The binder covers a mostly helical surface of Leukemia-associated protein 7, where a stretch near the start of the chain lies beside a later helical segment and the loop that follows it. Leucines and other nonpolar side chains share this surface with asparagines and charged residues. The binder is a nanobody, which meets the target with its three variable loops, CDR1, CDR2 and CDR3, and with part of its framework.

Target sequence: MGRCFLSHQIDALNILHELQTHKKTRSCDGDGAGQSGVAPVRRCESRRLKTIAERARESCVTRLIDILTRLISVEEDLIKCASQHERSLLRRKDSMDLKNICLRMALGEDASCSDRDLRELRDCLQLIVRNLLASVQDENSLPSTMTRHKLREISNSFPDI

Starting nanobody sequence: QVQLQESGGGLVQPGGSLRLSCAASGFLSRRDLDSWVRQAPGEGREWVSSINSDGSETYYADSVKGRFTIARDNVKNTLYLLMDSLKSDDTAVYYCARLNLFTFGFSWGQGTQVTVSS

Modelled complex:
């Protein structure tokens, strides 16, 4: 049994880290002919001046990565206390949607993540947190008081987009 | 290091079908995520489809949903993209990519050209 109940969230986190790394470190290269065996070079204008909107979107990606990191930590705590059946109660559709949004953002090419993409990512994470909060309020689940506190802190930390 | 090589591209008429293959060398881990990405001339990259390591979960861009099918054969360590009902808008170089979740990077193939033209 090697099933990871958090595989979608972990995949999403890794995808977002890759997106952030490529947005920050890619140089613009007008000649990609020498890159046999590698992906097309992401064209990133290396201008040092970014618009206010671009900086806000980059900051938003960083905040959402932090939120997802904290959420994964909370979900790991819940799994340690749950039976195998209770672990399967994590919402699978929302986690697949999260991964799908992240794949679209990371593997597509645009100048920056759109506000729509960021709103979709945020809304998906908010739904996951809301559903987890509902499940930890059930006296029959095995949450700690600290877990509920962490989820409430996460719920209050989402950015306006 | 994983190396990826696409094949199966070619010229096809609108409405036609084509199967792309991506042969991988190297270990397939349970945390690997395989994808197809395409790039038309003068356009940015467009993600097409992804599949997890055991094939139990598949993901599609809206532009190809219902027409394309991603699949894998883990015995052959090969990724496939079955493309049906092809349109001129599908003309692009198609790349396969493998995200290794332990290294946090993508390994990319060299691409295979698909041209949909009458």

All structures here are modeled, and every statement about binding is a prediction drawn from those models, with nothing measured. Residues are numbered sequentially along each chain, not by an antibody scheme. Each variant is made from and compared with the current lead, the best design so far, which at first is the starting nanobody.

The first variant carries L101W in CDR3, an edit that pushes predicted binding downward. The leucine rests against target D11 and N14, whereas with tryptophan the model cannot place the binder reliably. The large double ring may be too bulky for the site, although there are no dependable new contacts to confirm this. L101 stays.

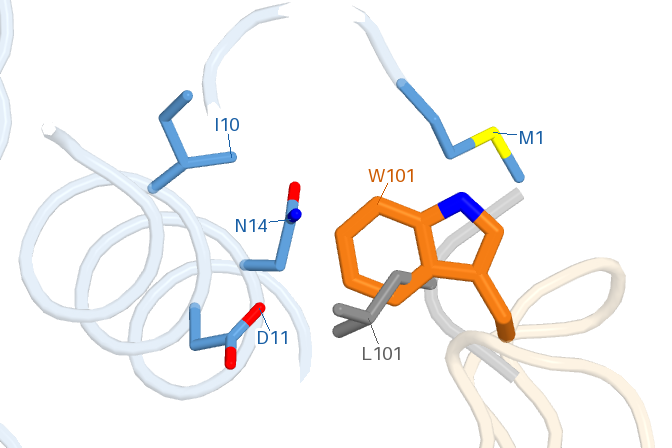
The L101W edit, with the old side chain in gray, the new one in orange, and target M1, I10, D11 and N14 in blue. The close-ups each come from a single predicted structure, whose polar contacts are dashed; the text goes by what most predictions agree on, which may be fewer bonds.

With F104M, also in CDR3, the complex is predicted to be tighter than with the current lead. Phenylalanine touches only target N14, while methionine lies against N14, I15 and E18, and the binder shifts its position. A flexible, unbranched side chain can plausibly follow the surface of this helix more closely than a rigid ring. F104M is carried forward.

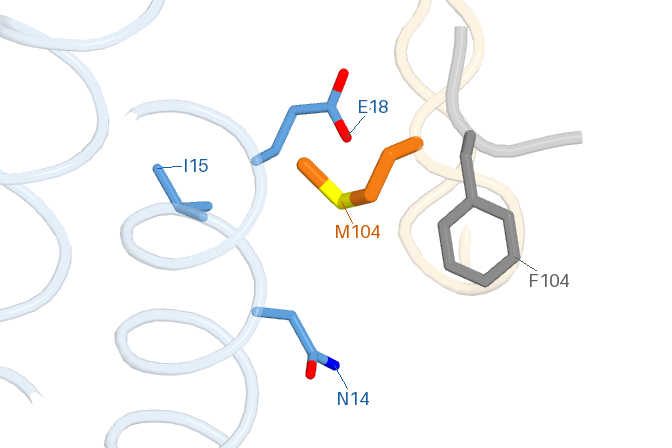
F104M beside target N14, I15 and E18, with the old binder laid onto the new pose.

F102V, in the same loop, gives a better binder by prediction. Neither phenylalanine nor valine keeps a lasting contact with the target, so direct contacts do not explain the gain. Elsewhere, binder R45 acquires a hydrogen bond to the backbone of target L107, and the smaller residue may act indirectly by changing how CDR3 settles. This variant becomes the current lead.

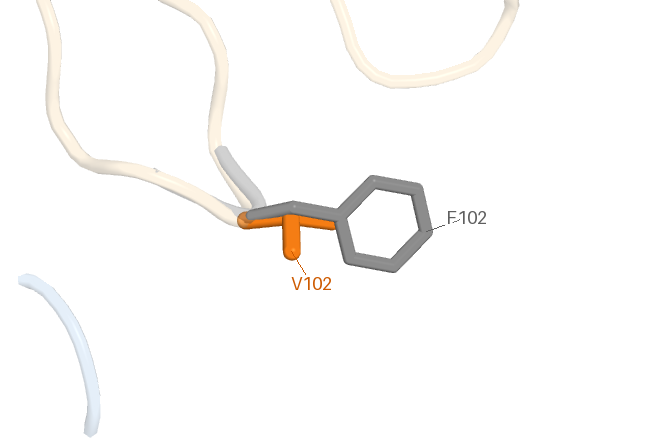
F102V, with the old binder laid onto the new pose and no target residue near enough to be drawn.

The R30Y edit in CDR1 seems to do little to predicted binding. Neither arginine nor tyrosine engages the target consistently, which fits the indifference to so large a change in chemistry. The hydrogen bond from binder R45 to target L107 disappears without evident cost, suggesting that it matters little. The lead keeps R30.

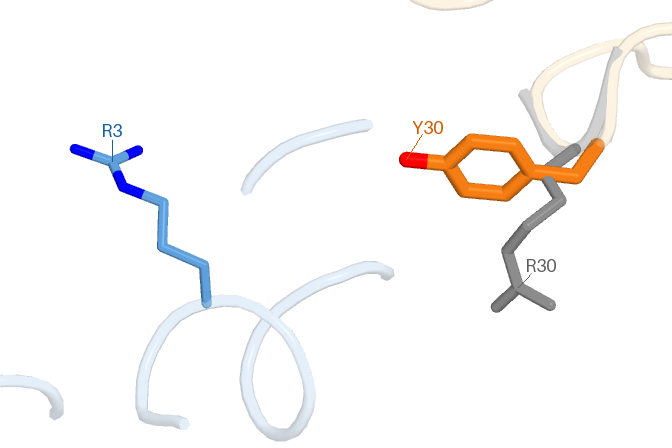
R30Y, shown with target R3.

In the L33I variant, another CDR1 edit, the modeled interaction with the target is strengthened. Both isomers lie against target L103, but isoleucine branches closer to the backbone, at its beta carbon. Binder L101 gains contact with target I15, while the bond from binder R45 to target L107 is again lost. The new shape may help seat the neighboring loops, since its own partner is unchanged. L33I joins the lead.

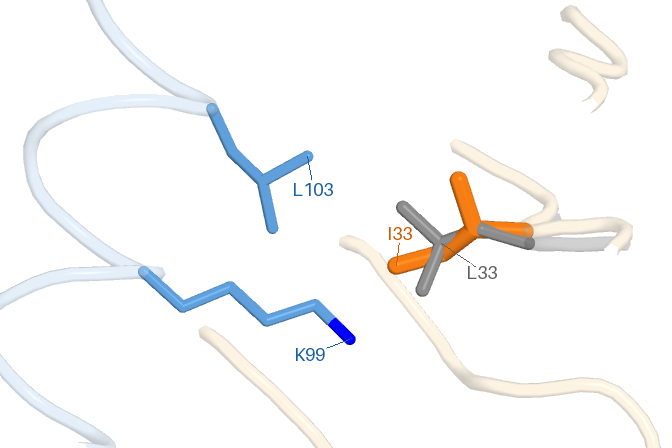
L33I, shown with target K99 and L103.

Y59Q, in CDR2, pushes predicted binding sharply downward. The tyrosine spreads across target M96, K99, N100 and L103, and glutamine retains all of these except M96. Binder I33 also leaves target L103, and binder E57 stops packing against target H8 and M96. New contacts elsewhere, including a salt bridge from binder E57 to target K99, do not compensate. A broad ring probably covers this patch in a way that a slender, polar side chain cannot, and Y59 is retained.

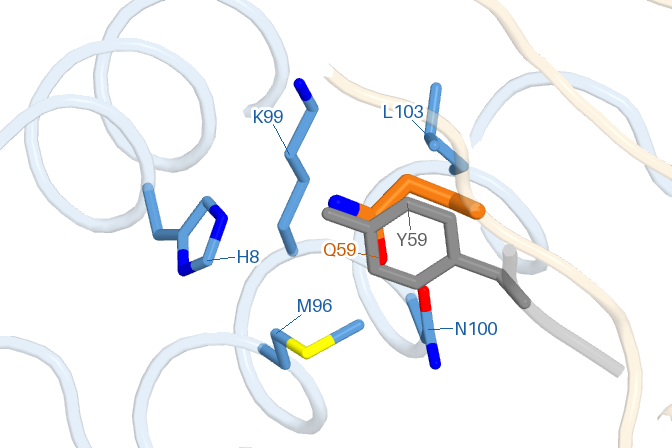
Y59Q among target H8, M96, K99, N100 and L103.

The complex bearing E57V, nearby in CDR2, is expected to be much looser than that of the current lead. Glutamate forms a hydrogen bond with target H8 and rests against both H8 and M96. Valine, which has no polar side-chain atoms, keeps only M96. The binder shifts, gaining some contacts but losing others, among them the backbone hydrogen bond between binder R45 and target E109. The polar link to H8 may therefore help orient the whole nanobody. The edit is dropped.

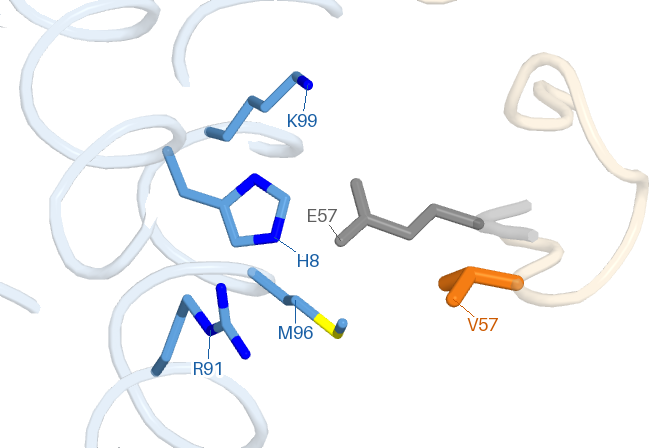
E57V, shown with target H8, R91, M96 and K99.

Y59E gives a much worse binder in the prediction. Glutamate makes a hydrogen bond to target N100 and stays against it, but gives up the tyrosine's contacts with M96, K99 and L103. As the binder moves, its framework residue W47 parts from target N100 and L103, and the backbone of binder Y60 loses its bond to N100. A new hydrogen bond appears to be poor payment for uncovering nonpolar surface. The lead is unchanged.

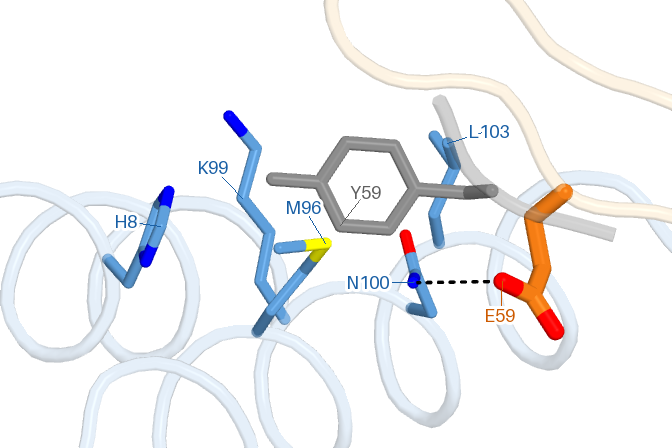
Y59E among target H8, M96, K99, N100 and L103.

The Y59W edit seems to hurt predicted binding severely. Tryptophan touches target K99 and N100 but misses M96 and L103. The binder is displaced, and the backbone hydrogen bonds from its Y60 to target N100 and from its L101 to target N14 both break. Aromatic character alone is apparently insufficient, and the larger ring system probably does not fit where tyrosine does. Y59 stays.

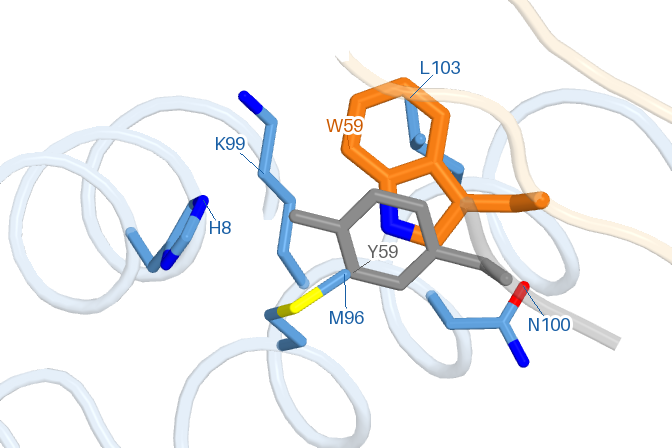
Y59W among target H8, M96, K99, N100 and L103.

In the F106K variant, an edit in CDR3, the computed interaction is strengthened. Phenylalanine leans on target L107, whereas lysine forms a hydrogen bond with the backbone of target A106. That residue lies near the end of a helix, where carbonyl groups often lack partners and a positive charge tends to be favorable, which may explain why lysine suits the spot. F106K is carried forward.

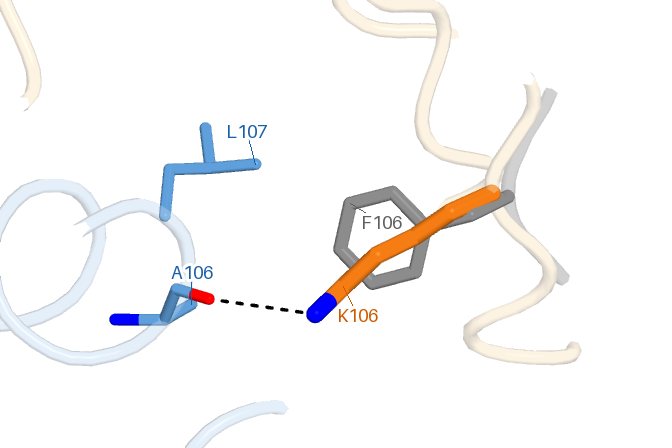
F106K beside target A106 and L107.

R31S, in CDR1, moves predicted binding essentially nowhere. Arginine forms a salt bridge with target D11, and serine makes no lasting contact in its place. Salt bridges exposed to water often contribute little, because both charges are well solvated when apart, and that may be the case here. With no gain from the edit, the lead keeps R31.

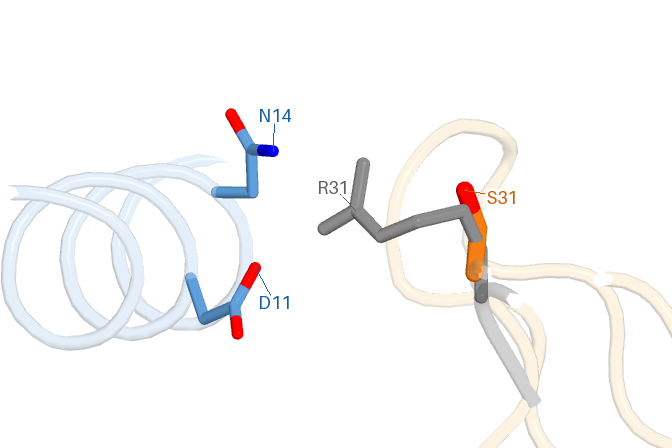
R31S, shown with target D11 and N14.

With E57S, the modeled complex is much looser than with the current lead. In this lead, the glutamate forms a salt bridge with target R92 in addition to its hydrogen bond to H8 and its packing against H8 and M96. Serine manages only a hydrogen bond to R92. Binder Y59 picks up a bond to target H8 but loses M96. Taken with the valine result, this suggests that the position needs glutamate's reach together with its carboxylate, so E57 remains.

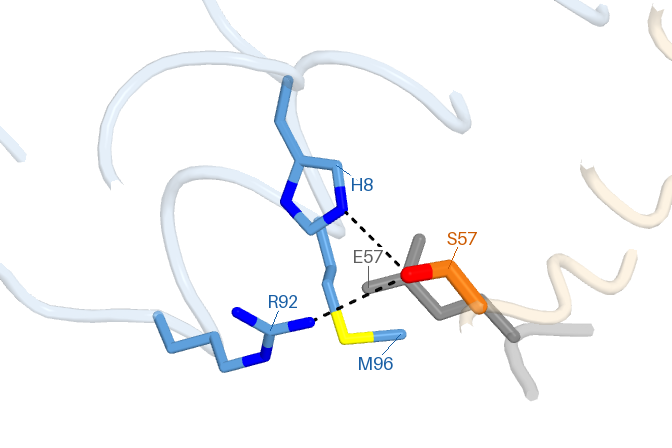
E57S, shown with target H8, R92 and M96.

Y59Q, now made in the lead that carries K106, yields a far worse predicted binder. Of the tyrosine's partners, glutamine holds only target N100. The salt bridge from binder E57 to target R92 is lost, as is the backbone bond from binder Y60 to target N100. The details differ from the earlier Y59Q variant, but both lose contact with target M96 and disturb binder E57, so the ring probably supports its neighbors too. The edit is set aside.

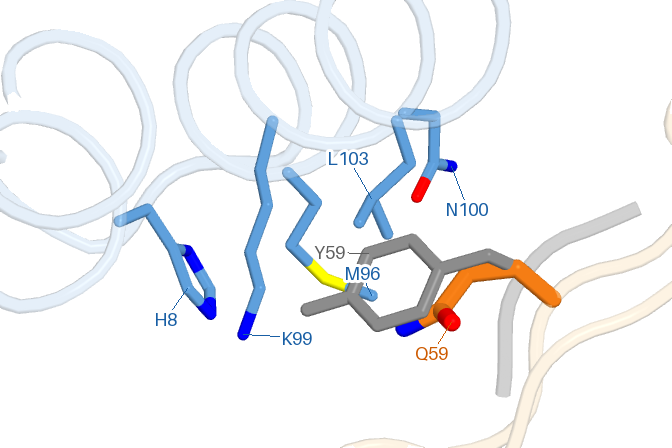
Y59Q in the K106 background, with target H8, M96, K99, N100 and L103.

The Y59F edit seems to leave predicted binding as it is. Phenylalanine lacks only the hydroxyl group of tyrosine and covers the same target residues, M96, K99, N100 and L103. The comparison separates the two parts of the side chain, implying that the six-membered ring does the work and the hydroxyl is dispensable. The lead keeps tyrosine.

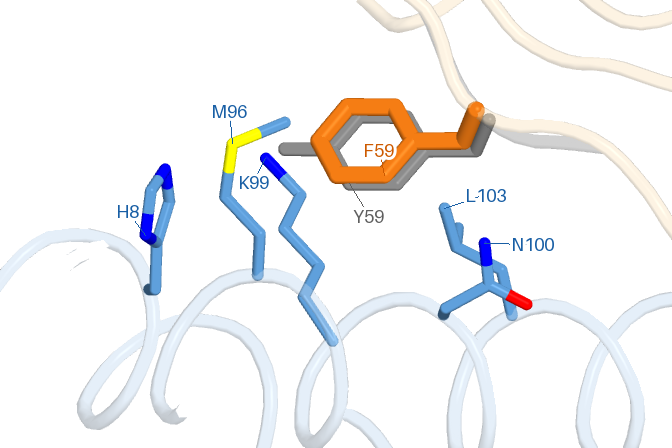
Y59F among target H8, M96, K99, N100 and L103.

In the S35P variant, at the end of CDR1, the predicted interaction is greatly weakened. Serine only grazes target L107, and proline makes fuller contact with it. However, binder W47 and Y59 both lose target L103, and binder Y60 loses its backbone bond to target N100. Proline restricts the backbone and lacks an amide hydrogen, so it may distort the strand that supports this face of the nanobody. S35 is retained.

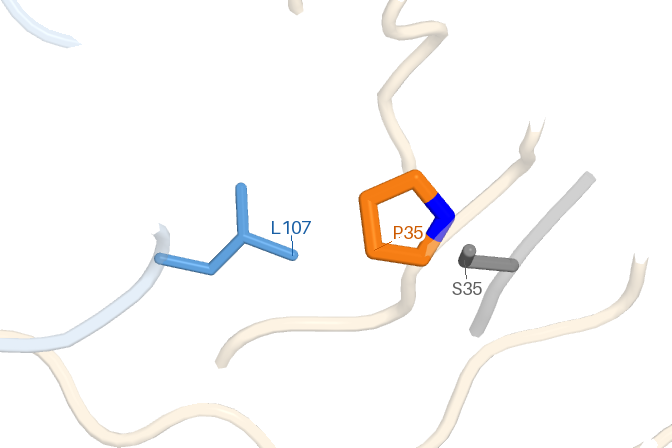
S35P beside target L107.

I33T, in CDR1, pushes predicted binding neither up nor down to any clear degree. Isoleucine sits against target L103, while the smaller, more polar threonine scarcely reaches it. Both branch at the beta carbon, unlike the original leucine, so that shape may count for more here than the extent of nonpolar contact. I33 stays.

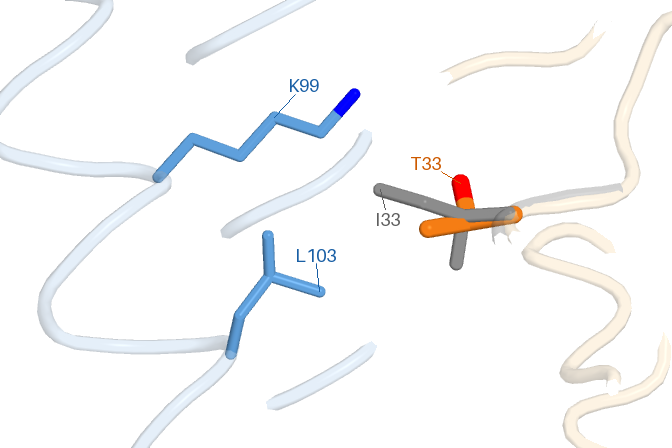
I33T, shown with target K99 and L103.

The best design of the series is the lead carrying L33I+F102V+F104M+F106K. It is predicted to bind far better than the starting nanobody, and its interface is modeled with confidence.

Final nanobody sequence: QVQLQESGGGLVQPGGSLRLSCAASGFLSRRDIDSWVRQAPGEGREWVSSINSDGSETYYADSVKGRFTIARDNVKNTLYLLMDSLKSDDTAVYYCARLNLVTMGKSWGQGTQVTVSS

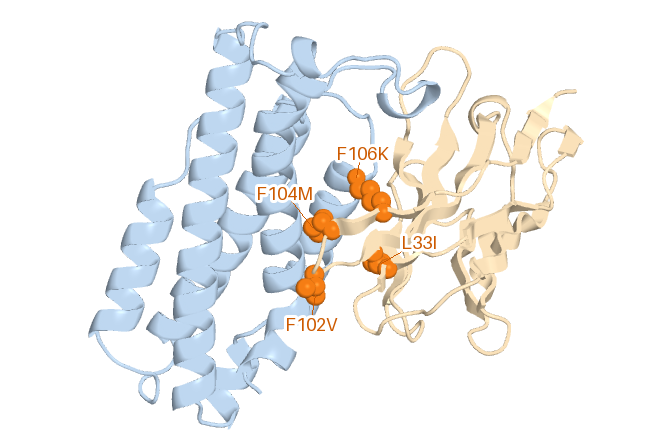
The whole final complex, with the target in pale blue, the binder in pale orange, and the side chains that differ from the start as orange spheres.

The predictions favor a binder with two closely specified side chains in CDR2. Position 59 needs a six-membered aromatic ring, tyrosine or phenylalanine, lying across target M96, K99, N100 and L103. Position 57 does best with glutamate, which reaches both H8 and R92 of the target. Around them, the framework supplies contacts that no edit tests directly: binder W47 covers target N100, L103, R104 and L107, binder W108 touches L107, and the backbones of binder Y60 and R45 bond to target N100 and E109, respectively.

In CDR3, the models prefer leucine to tryptophan at 101, a flexible methionine at 104 against target N14, I15 and E18, and a lysine at 106 that can bond to the backbone at the helix end. Valine is favored over phenylalanine at 102 despite making no steady contact. In CDR1, a beta-branched residue suits position 33, while positions 30 and 31 tolerate the replacements tried. The edits to avoid, by prediction, are glutamine, glutamate or tryptophan at 59, short uncharged residues at 57, tryptophan at 101 and proline at 35. Several of these make a new contact while loosening others, so an edit is best judged by what happens across the whole interface.